The target was DNA polymerase III PolC-type from Pseudoalteromonas, possibly a single domain of it, with this sequence: MNLAATPKEFDLYRSDIVVLDTETTGLDEYARVCEISIIDGSGNTLLDTLINPEIEIPQDAIDIHGITNQMVADAPTIIDVGLQIQEALSGKTLCIYNSGYDVRLLNQSFNVHLDFQKHVWNTAFDIRCIMQTYAEFYGELKPNFGELKELYPTHSYRWQKLVNACAQQNIDTTNFTAHRALGDCQMTLALMNEFMNIQG

The starting binder was an antibody Fv: VH: QVQLQESGAGLVKPSETLSLTCGVAGGSISGYTWSWIRQPPGKGLEWIGEIDDGRITNYNPSLKSRVTISVDTSKSQFSLKLSSVTAADTAVYYCARVMVSRDPSHTFSYWGQGTLVTVSS VL: DIQMTQSPSILSASVGDRVTITCRASQSIYKSLAWYQQKPGKAPTLVIYDASKLKSGVPSRFSGTESGTEFTLTISSLQPDDFATYYCQQDYTLPLTFGQGTKLEIK

The predicted pose of the binder on its target:
Amino acid sequence: MNLAATPKEFDLYRSDIVVLDTETTGLDEYARVCEISIIDGSGNTLLDTLINPEIEIPQDAIDIHGITNQMVADAPTIIDVGLQIQEALSGKTLCIYNSGYDVRLLNQSFNVHLDFQKHVWNTAFDIRCIMQTYAEFYGELKPNFGELKELYPTHSYRWQKLVNACAQQNIDTTNFTAHRALGDCQMTLALMNEFMNIQG
Amino acid sequence: QVQLQESGAGLVKPSETLSLTCGVAGGSISGYTWSWIRQPPGKGLEWIGEIDDGRITNYNPSLKSRVTISVDTSKSQFSLKLSSVTAADTAVYYCARVMVSRDPSHTFSYWGQGTLVTVSS
Amino acid sequence: DIQMTQSPSILSASVGDRVTITCRASQSIYKSLAWYQQKPGKAPTLVIYDASKLKSGVPSRFSGTESGTEFTLTISSLQPDDFATYYCQQDYTLPLTFGQGTKLEIK
Repeated sequence: MNLAATPKEFDLYRSDIVVLDTETTGLDEYARVCEISIIDGSGNTLLDTLINPEIEIPQDAIDIHGITNQMVADAPTIIDVGLQIQEALSGKTLCIYNSGYDVRLLNQSFNVHLDFQKHVWNTAFDIRCIMQTYAEFYGELKPNFGELKELYPTHSYRWQKLVNACAQQNIDTTNFTAHRALGDCQMTLALMNEFMNIQG
Repeated sequence: QVQLQESGAGLVKPSETLSLTCGVAGGSISGYTWSWIRQPPGKGLEWIGEIDDGRITNYNPSLKSRVTISVDTSKSQFSLKLSSVTAADTAVYYCARVMVSRDPSHTFSYWGQGTLVTVSS
Repeated sequence: DIQMTQSPSILSASVGDRVTITCRASQSIYKSLAWYQQKPGKAPTLVIYDASKLKSGVPSRFSGTESGTEFTLTISSLQPDDFATYYCQQDYTLPLTFGQGTKLEIK
């Protein structure tokens, strides 16, 4: 039995927050970013751009986010915006809904230059997974986690889809475009405002 | 682009093991969660179970002791074994791929054409 | 297990009609609801996911809405290609469960 984290015990300063989200060509080891958005803790856009992933976007990804191969044909590559990303993250707490996903996909997209990958992440003060933090706050236990909960007690809480987390907290998302990077950043920040202790 | 095709014996005797294979073409088998779903003739759909990229399996509790799902990445295939079958296991069997999502999600964007398996003496 | 109950079981309608199919979950599933269309002898095809999101390539006459545990698939102006059986499916928790189906027939 794990007690849910105390609400509002997560100390963050609003001026230190950036929220990042991506859309991608898929989930496998060959997938690349095709859209990136970064907003600050007040919801101001720091970066919002399509990315030419330099590979075909398969139809099942298009079905989810609506970004077509024609839309990204003239977009910058991830390398072209790398310095803008570094500047946006500099000295900030980077908040991502399911951070393992976006970090991996960004690393795959930068794969040509390992030194560049290192420099991008070294400018952030901290990286926080909002999906994990919210799961601990919401406190719903996984029904059939079995033997794994003895080994990974912090993973005993059920992860919540972003749209479900917003619904659980009565957040009106009708003005956000789900499955587009900027809209998902806005949803993530709105969720953070409901359950985290943000000073400022 | 991604294409799924079920194969296996269409007739299985009671008490024996139903064995099906799903071939995956036009895309990677790695990085995805794969499912088996069945439909008795003239009836609705029943989820059998899944296998993810880490080989973690989840099975419908109604079938759990009789189901094995496995993957062979070198052949781009995943498989279903259902032991101790009865006439109630007669159905069209579909393989499917879970839709790609960064959130936990279990909807099915690609389906095989389905294969009828009849359990009969 | 979460039970999904569809109504009606059979719906007769004419081309051009607005039709509504309802699915009720036995507990809260928030937005974790999909709709599938299945024609005889064919595999199901995804129409709606996350309660209201239209799969790419599906005609805009299809829409999904929810209120509490009740989910609705609406076809605003029925076309000949839309006569099929429709299933809802929850993806909130395992085991995944489907509604029993709604057969949409020509009147």

Heavy and light chain residues carry the prefixes H: and L:, and target residues carry none. Numbering runs sequentially along each chain and follows no antibody scheme. Every structure and binding effect described here was computed, and none was measured.

In the starting model, CDR-H3 reached an acidic cluster of Asp21, Glu23 and Asp184 through H:Arg102, while other residues of the loop met Leu27, Asp60, Ile64 and Trp159. CDR-L1 lay along the helix bearing Val163, Asn164, Ala167 and Gln168. L:Asp50 and L:Asp91 paired with Lys161, L:Tyr92 met Glu140 and Arg158, and the end of CDR-L2 rested on Asp63. Each step made a swap in the best design so far, called the parent, and was judged against it.

The first step, L:S32W in CDR-L1, gave a far poorer predicted binder. L:Ser32 had made a hydrogen bond to Asn164, and with tryptophan there the complex could not be modelled reliably. A serine close enough to bond to a helix often has little room around it, so the bulky indole probably crowded the surface as well as removing the hydroxyl. The parent stayed.

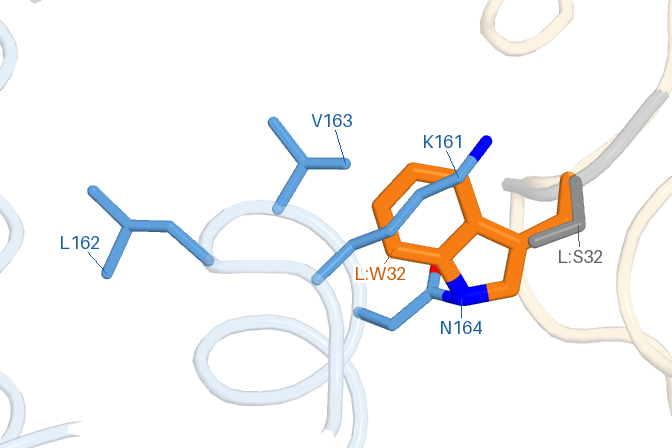
L:S32W is overlaid on the parent's pose near Lys161, Val163 and Asn164, with the old side chain in gray, the new one in orange and target residues in blue. Each close-up shows one of several predicted models, with close polar atoms joined by dashes; a bond that most other predictions lack is treated as absent in the text.

L:Y30L, in the same loop, ranked far lower and was dropped. L:Tyr30 had hydrogen-bonded to Tyr138 and lain against Asn164 and Gln168, whereas the leucine variant had no dependable placement. Leucine is hydrophobic, but it lacks tyrosine's reach, flat ring and hydroxyl, any of which may have mattered.

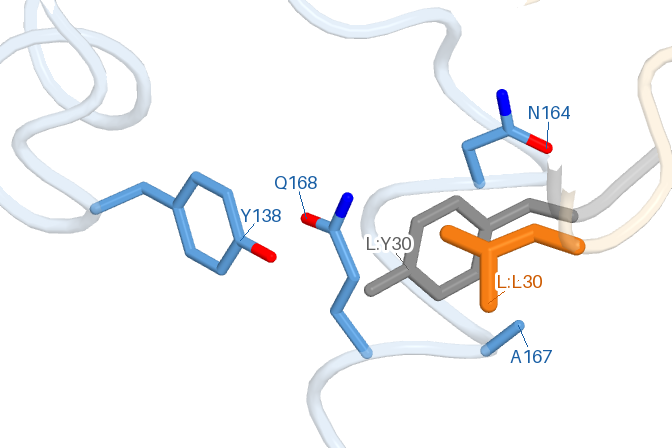
L:Y30L is shown with Tyr138, Asn164, Ala167 and Gln168.

L:Y30G removed that side chain altogether and was computed to be strongly unfavorable. The model gave no trustworthy contacts to compare, but glycine has nothing with which to reach Tyr138 or cover the helix. It also frees the backbone, which may have loosened the loop. Tyrosine remained.

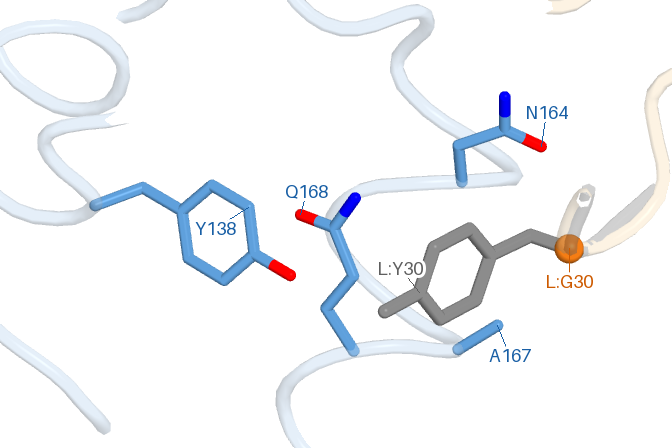
L:Y30G is laid onto the parent's pose beside Tyr138, Asn164 and Gln168.

In CDR-L3, L:Y92M was expected to hurt binding badly. L:Tyr92 had formed a hydrogen bond to Glu140 and rested against Arg158, which its backbone also bonded to. The variant's position on the target was uncertain, and it was discarded. Methionine's flexible side chain cannot donate a hydrogen bond to a carboxylate, a plausible part of the loss.

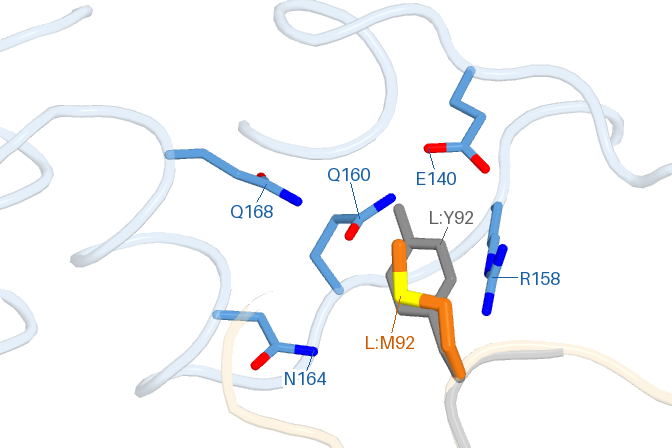
L:Y92M is superimposed on the parent's pose with Glu140, Arg158 and Gln160.

The charge reversal L:D50K in CDR-L2 made a much poorer predicted binder. L:Asp50 had formed a salt bridge with Lys161, a hydrogen bond with His179 and a packing contact with Val163. No reliable arrangement emerged for the lysine variant. The likely reason is that an attraction to Lys161 became a repulsion, and the parent kept its aspartate.

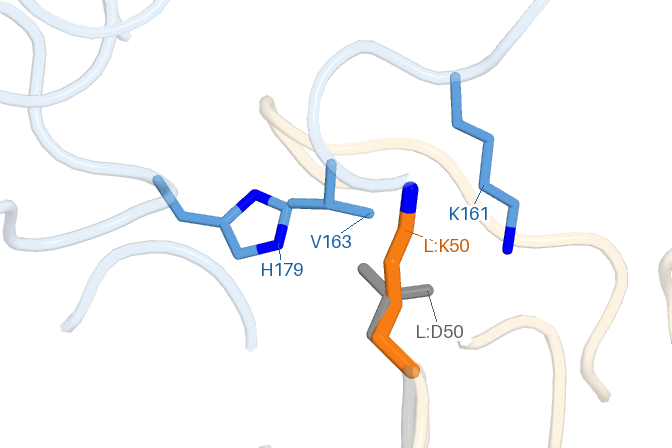
L:D50K is overlaid on the parent's pose with Lys161, Val163 and His179.

L:Y92D ranked lower than the parent and was not kept. The tyrosine's contacts with Glu140 and Arg158 gave way to a model too uncertain to read. Aspartate could in principle pair with Arg158, but it is short, has no ring to pack with, and may have been repelled by Glu140.

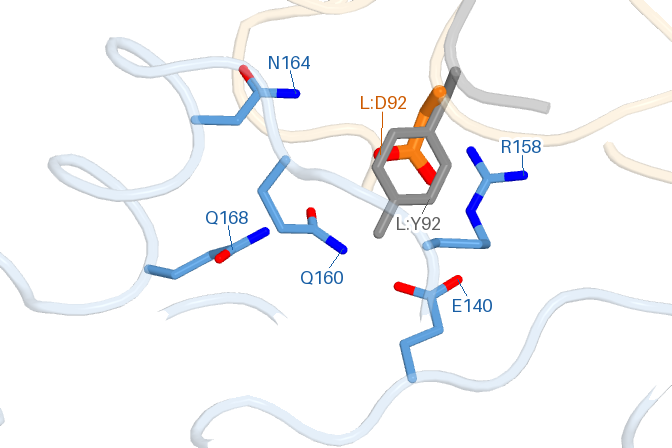
L:Y92D appears with Glu140, Arg158, Gln160 and Asn164.

L:S56V, at the end of CDR-L2, was computed to be favorable, and this variant became the parent. Serine had packed against Asp63, and valine did the same, so the contacts alone did not explain the gain. One possibility is that valine's branched, nonpolar side chain fitted more snugly against the carbon atoms of Asp63. Even a charged residue offers some surface for packing.

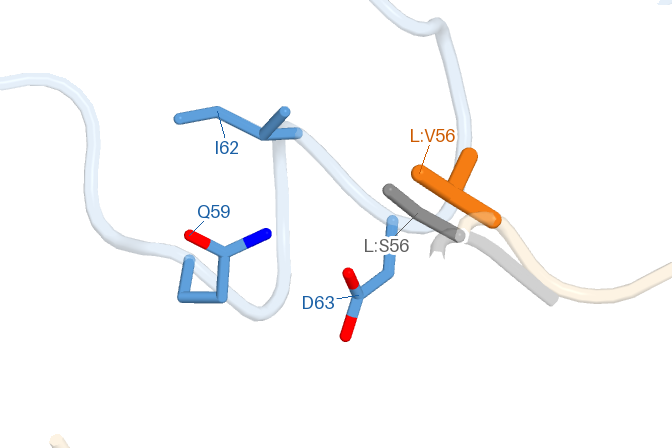
L:S56V is shown beside Gln59, Ile62 and Asp63.

On this new parent, L:K31W in CDR-L1 ranked far lower and was set aside. L:Lys31 had lain against Val163 while its backbone hydrogen-bonded to Asn164, and the tryptophan variant could not be placed with confidence. A backbone bond needs no particular side chain, but it does need a close approach. A rigid indole may have prevented this where a slender lysine could bend away.

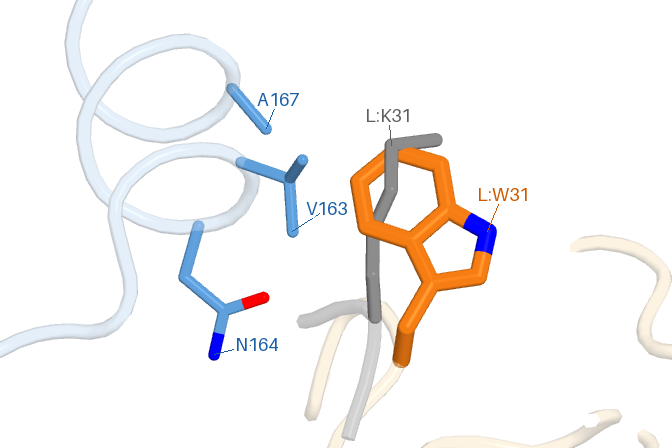
L:K31W is drawn with Val163, Asn164 and Ala167.

L:Y30A was expected to hurt severely, leaving the parent unchanged. Here L:Tyr30 had bonded to Tyr138 and covered Asn164, Ala167 and Gln168, while alanine yielded no credible complex. Alanine does not loosen a backbone as glycine does, so flexibility alone was an unlikely explanation at this position. Taken together, leucine, glycine and alanine pointed to the loss of tyrosine's own contacts, though they did not separate ring from hydroxyl.

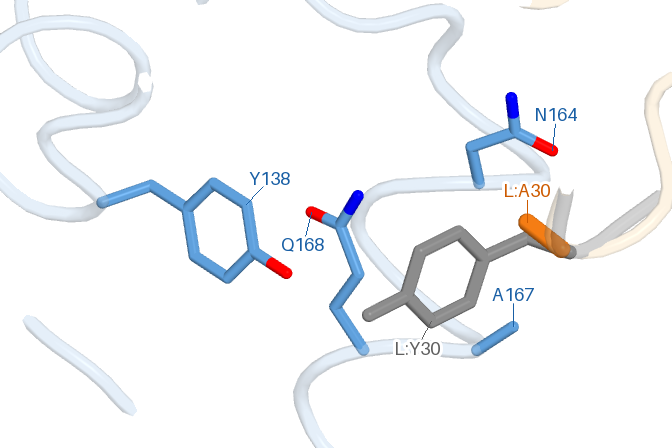
L:Y30A is laid onto the parent's pose with Tyr138, Asn164, Ala167 and Gln168.

H:S30G, in CDR-H1, ranked about level with the parent and was not adopted. The serine had only grazed Asp28 and Glu29, and glycine made no consistent contact with the target. A residue so lightly engaged presumably had little to lose.

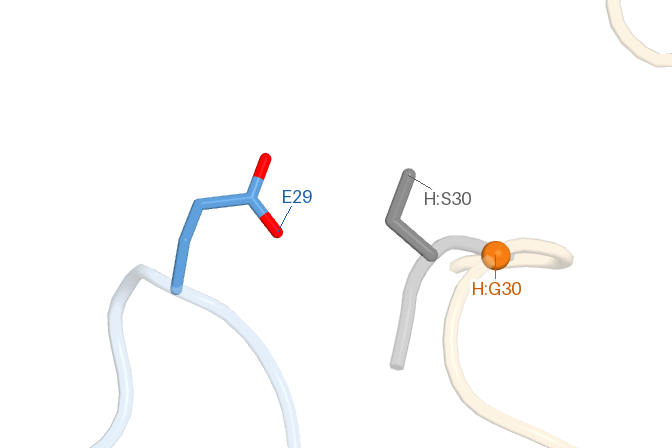
H:S30G is shown near Glu29.

The next step, H:R102G in CDR-H3, produced a better predicted binder and was carried forward. In the parent, H:Arg102 had formed salt bridges with the target's Asp21, Asp102 and Asp184 and packed against Tyr101. Glycine gave these up and kept only the backbone hydrogen bond to Asn98. New contacts appeared elsewhere: H:Tyr32 hydrogen-bonded to the backbone of Leu27, H:Asp103 packed against Tyr97, and H:Pro104 met Met131.

Salt bridges can be worth less than they look, because the charged groups must shed water and a long side chain must give up its motion. Removing the arginine may have spared those costs and let the heavy chain settle more closely. A swap is therefore best read across the whole interface.

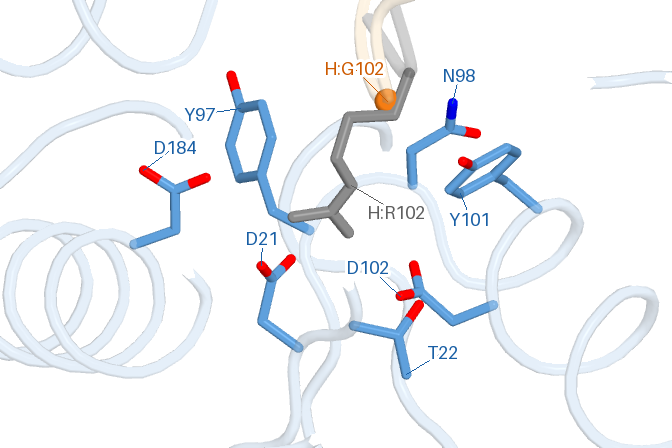
H:R102G is shown among the target's Asp21, Tyr97, Asn98, Tyr101, Asp102 and Asp184.

L:K53M in CDR-L2 was computed to be roughly neutral, so lysine stayed. L:Lys53 had only brushed Ala178, and methionine came just as lightly against Ala178 and His179. Neither the charge nor its nonpolar replacement seemed to count for much at this fringe of the site.

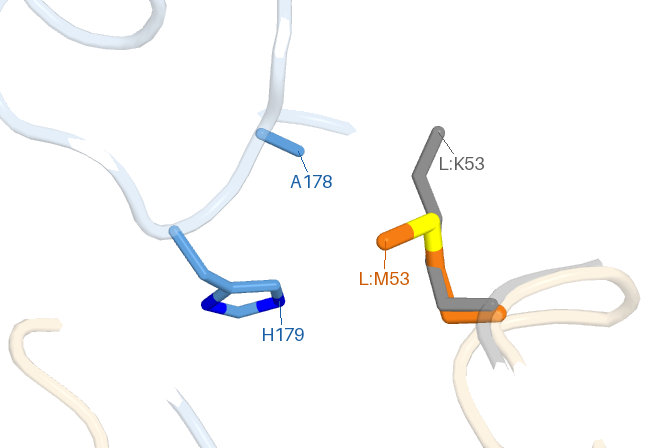
L:K53M appears beside Ala178 and His179.

Further along that loop, L:K55L was expected to help, and it joined the parent. L:Lys55 had both packed against Asp63 and formed a salt bridge with it, while leucine kept just the packing. Across the interface, H:Ser28 gained a hydrogen bond to Glu29 and contact with the target's Tyr30, and H:Val100 came against Gly26. H:Tyr110 lost its hydrogen bond to the backbone of Asp60. These distant changes suggested a small shift in how the Fv sat. As with L:Val56, nonpolar packing may also have suited this spot, since an exposed salt bridge competes with water.

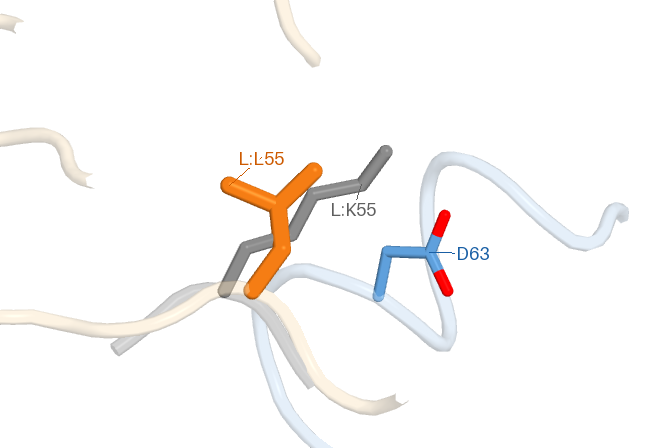
L:K55L is drawn with Asp63.

L:Y92M was then tried on the updated parent, and it ranked far lower. This time the contacts could be read. Tyrosine had packed against Glu140 and Arg158 and hydrogen-bonded to both, whereas methionine merely skimmed them, along with Gln160, Asn164 and Gln168. A new contact between H:Tyr32 and Asp28 evidently did not compensate, and the swap was rejected. The same result in two backgrounds strengthened the case for tyrosine.

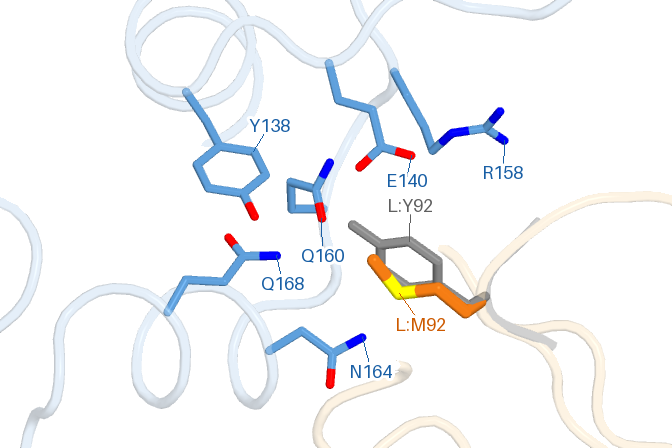
L:Y92M is shown with Glu140, Arg158, Gln160, Asn164 and Gln168.

L:Y92Q gave a poorer predicted binder and was not retained. Glutamine preserved the backbone hydrogen bond to Arg158 and found a new one to Asn164, but it lost the bond to Glu140 and the ring's packing. Both polar replacements, glutamine and aspartate, cost less against their parents than methionine did. Polarity may thus have been partly useful here, with only tyrosine combining it with a broad packing surface.

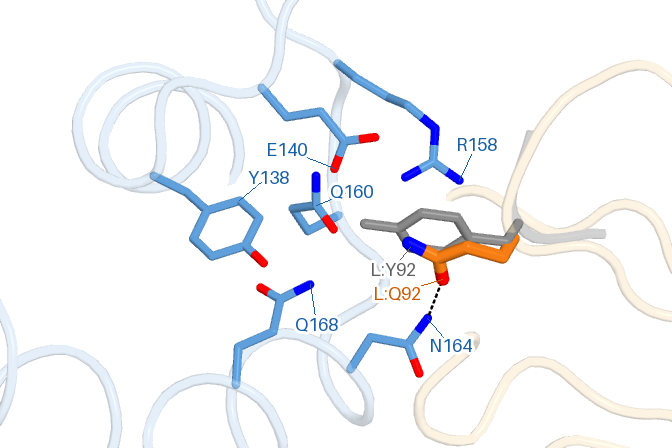
L:Y92Q is drawn with Glu140, Arg158 and Asn164.

At the neighboring position, L:D91L was computed to be highly unfavorable, and the parent stood. L:Asp91 had formed a salt bridge with Lys161, and the leucine variant had no well-defined place on the target. Leucine resembles aspartate in shape but has no charge, so it probably left Lys161 short of a partner within the interface.

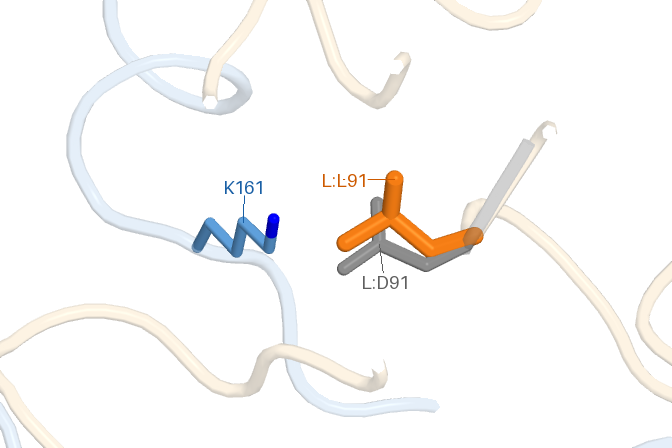
L:D91L is overlaid on the parent's pose beside Lys161.

The best design overall carried L:S56V, H:R102G and L:K55L. It was a far better predicted binder than the start, with a confidently modelled interface and this sequence: VH: QVQLQESGAGLVKPSETLSLTCGVAGGSISGYTWSWIRQPPGKGLEWIGEIDDGRITNYNPSLKSRVTISVDTSKSQFSLKLSSVTAADTAVYYCARVMVSGDPSHTFSYWGQGTLVTVSS VL: DIQMTQSPSILSASVGDRVTITCRASQSIYKSLAWYQQKPGKAPTLVIYDASKLLVGVPSRFSGTESGTEFTLTISSLQPDDFATYYCQQDYTLPLTFGQGTKLEIK

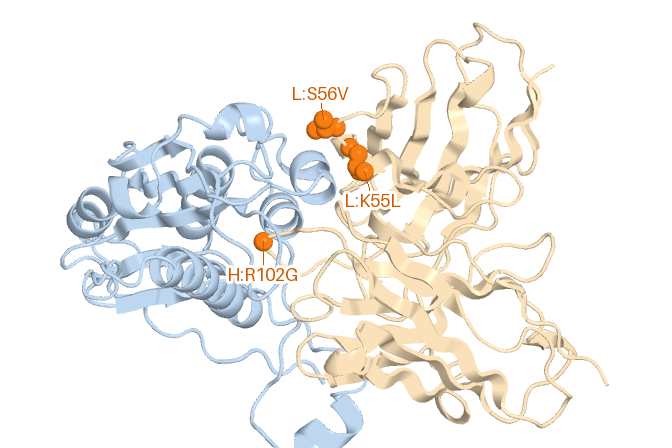
The whole final complex is shown with the target in pale blue, the binder in pale orange and the side chains that differ from the start as orange spheres.

For this target, the predictions favored a light chain that kept its closely matched polar contacts. That meant acidic side chains at L:Asp50 and L:Asp91 around Lys161, L:Tyr30 reaching Tyr138 across the helix, and L:Tyr92 against Glu140 and Arg158. Beside Val163 and Asn164, they favored the slender L:Lys31 and small, polar L:Ser32 over tryptophan. At Asp63 they preferred the modest nonpolar side chains of L:Leu55 and L:Val56, the latter also making a backbone-to-backbone hydrogen bond in the final model.

In the heavy chain, they favored H:Gly102 over arginine, despite the acidic cluster nearby. H:Arg97 paired with Asp60, H:Asp103 lay against Tyr97 and Lys161, and H:Met99, H:Val100 and H:Pro104 supplied nonpolar packing, although no swap tested these positions. The swaps at H:Ser30 and L:Lys53 made little difference. The changes to avoid, by these predictions, were adding bulk against the Asn164 helix, replacing L:Tyr30 or L:Tyr92, and removing or reversing a negative charge beside Lys161.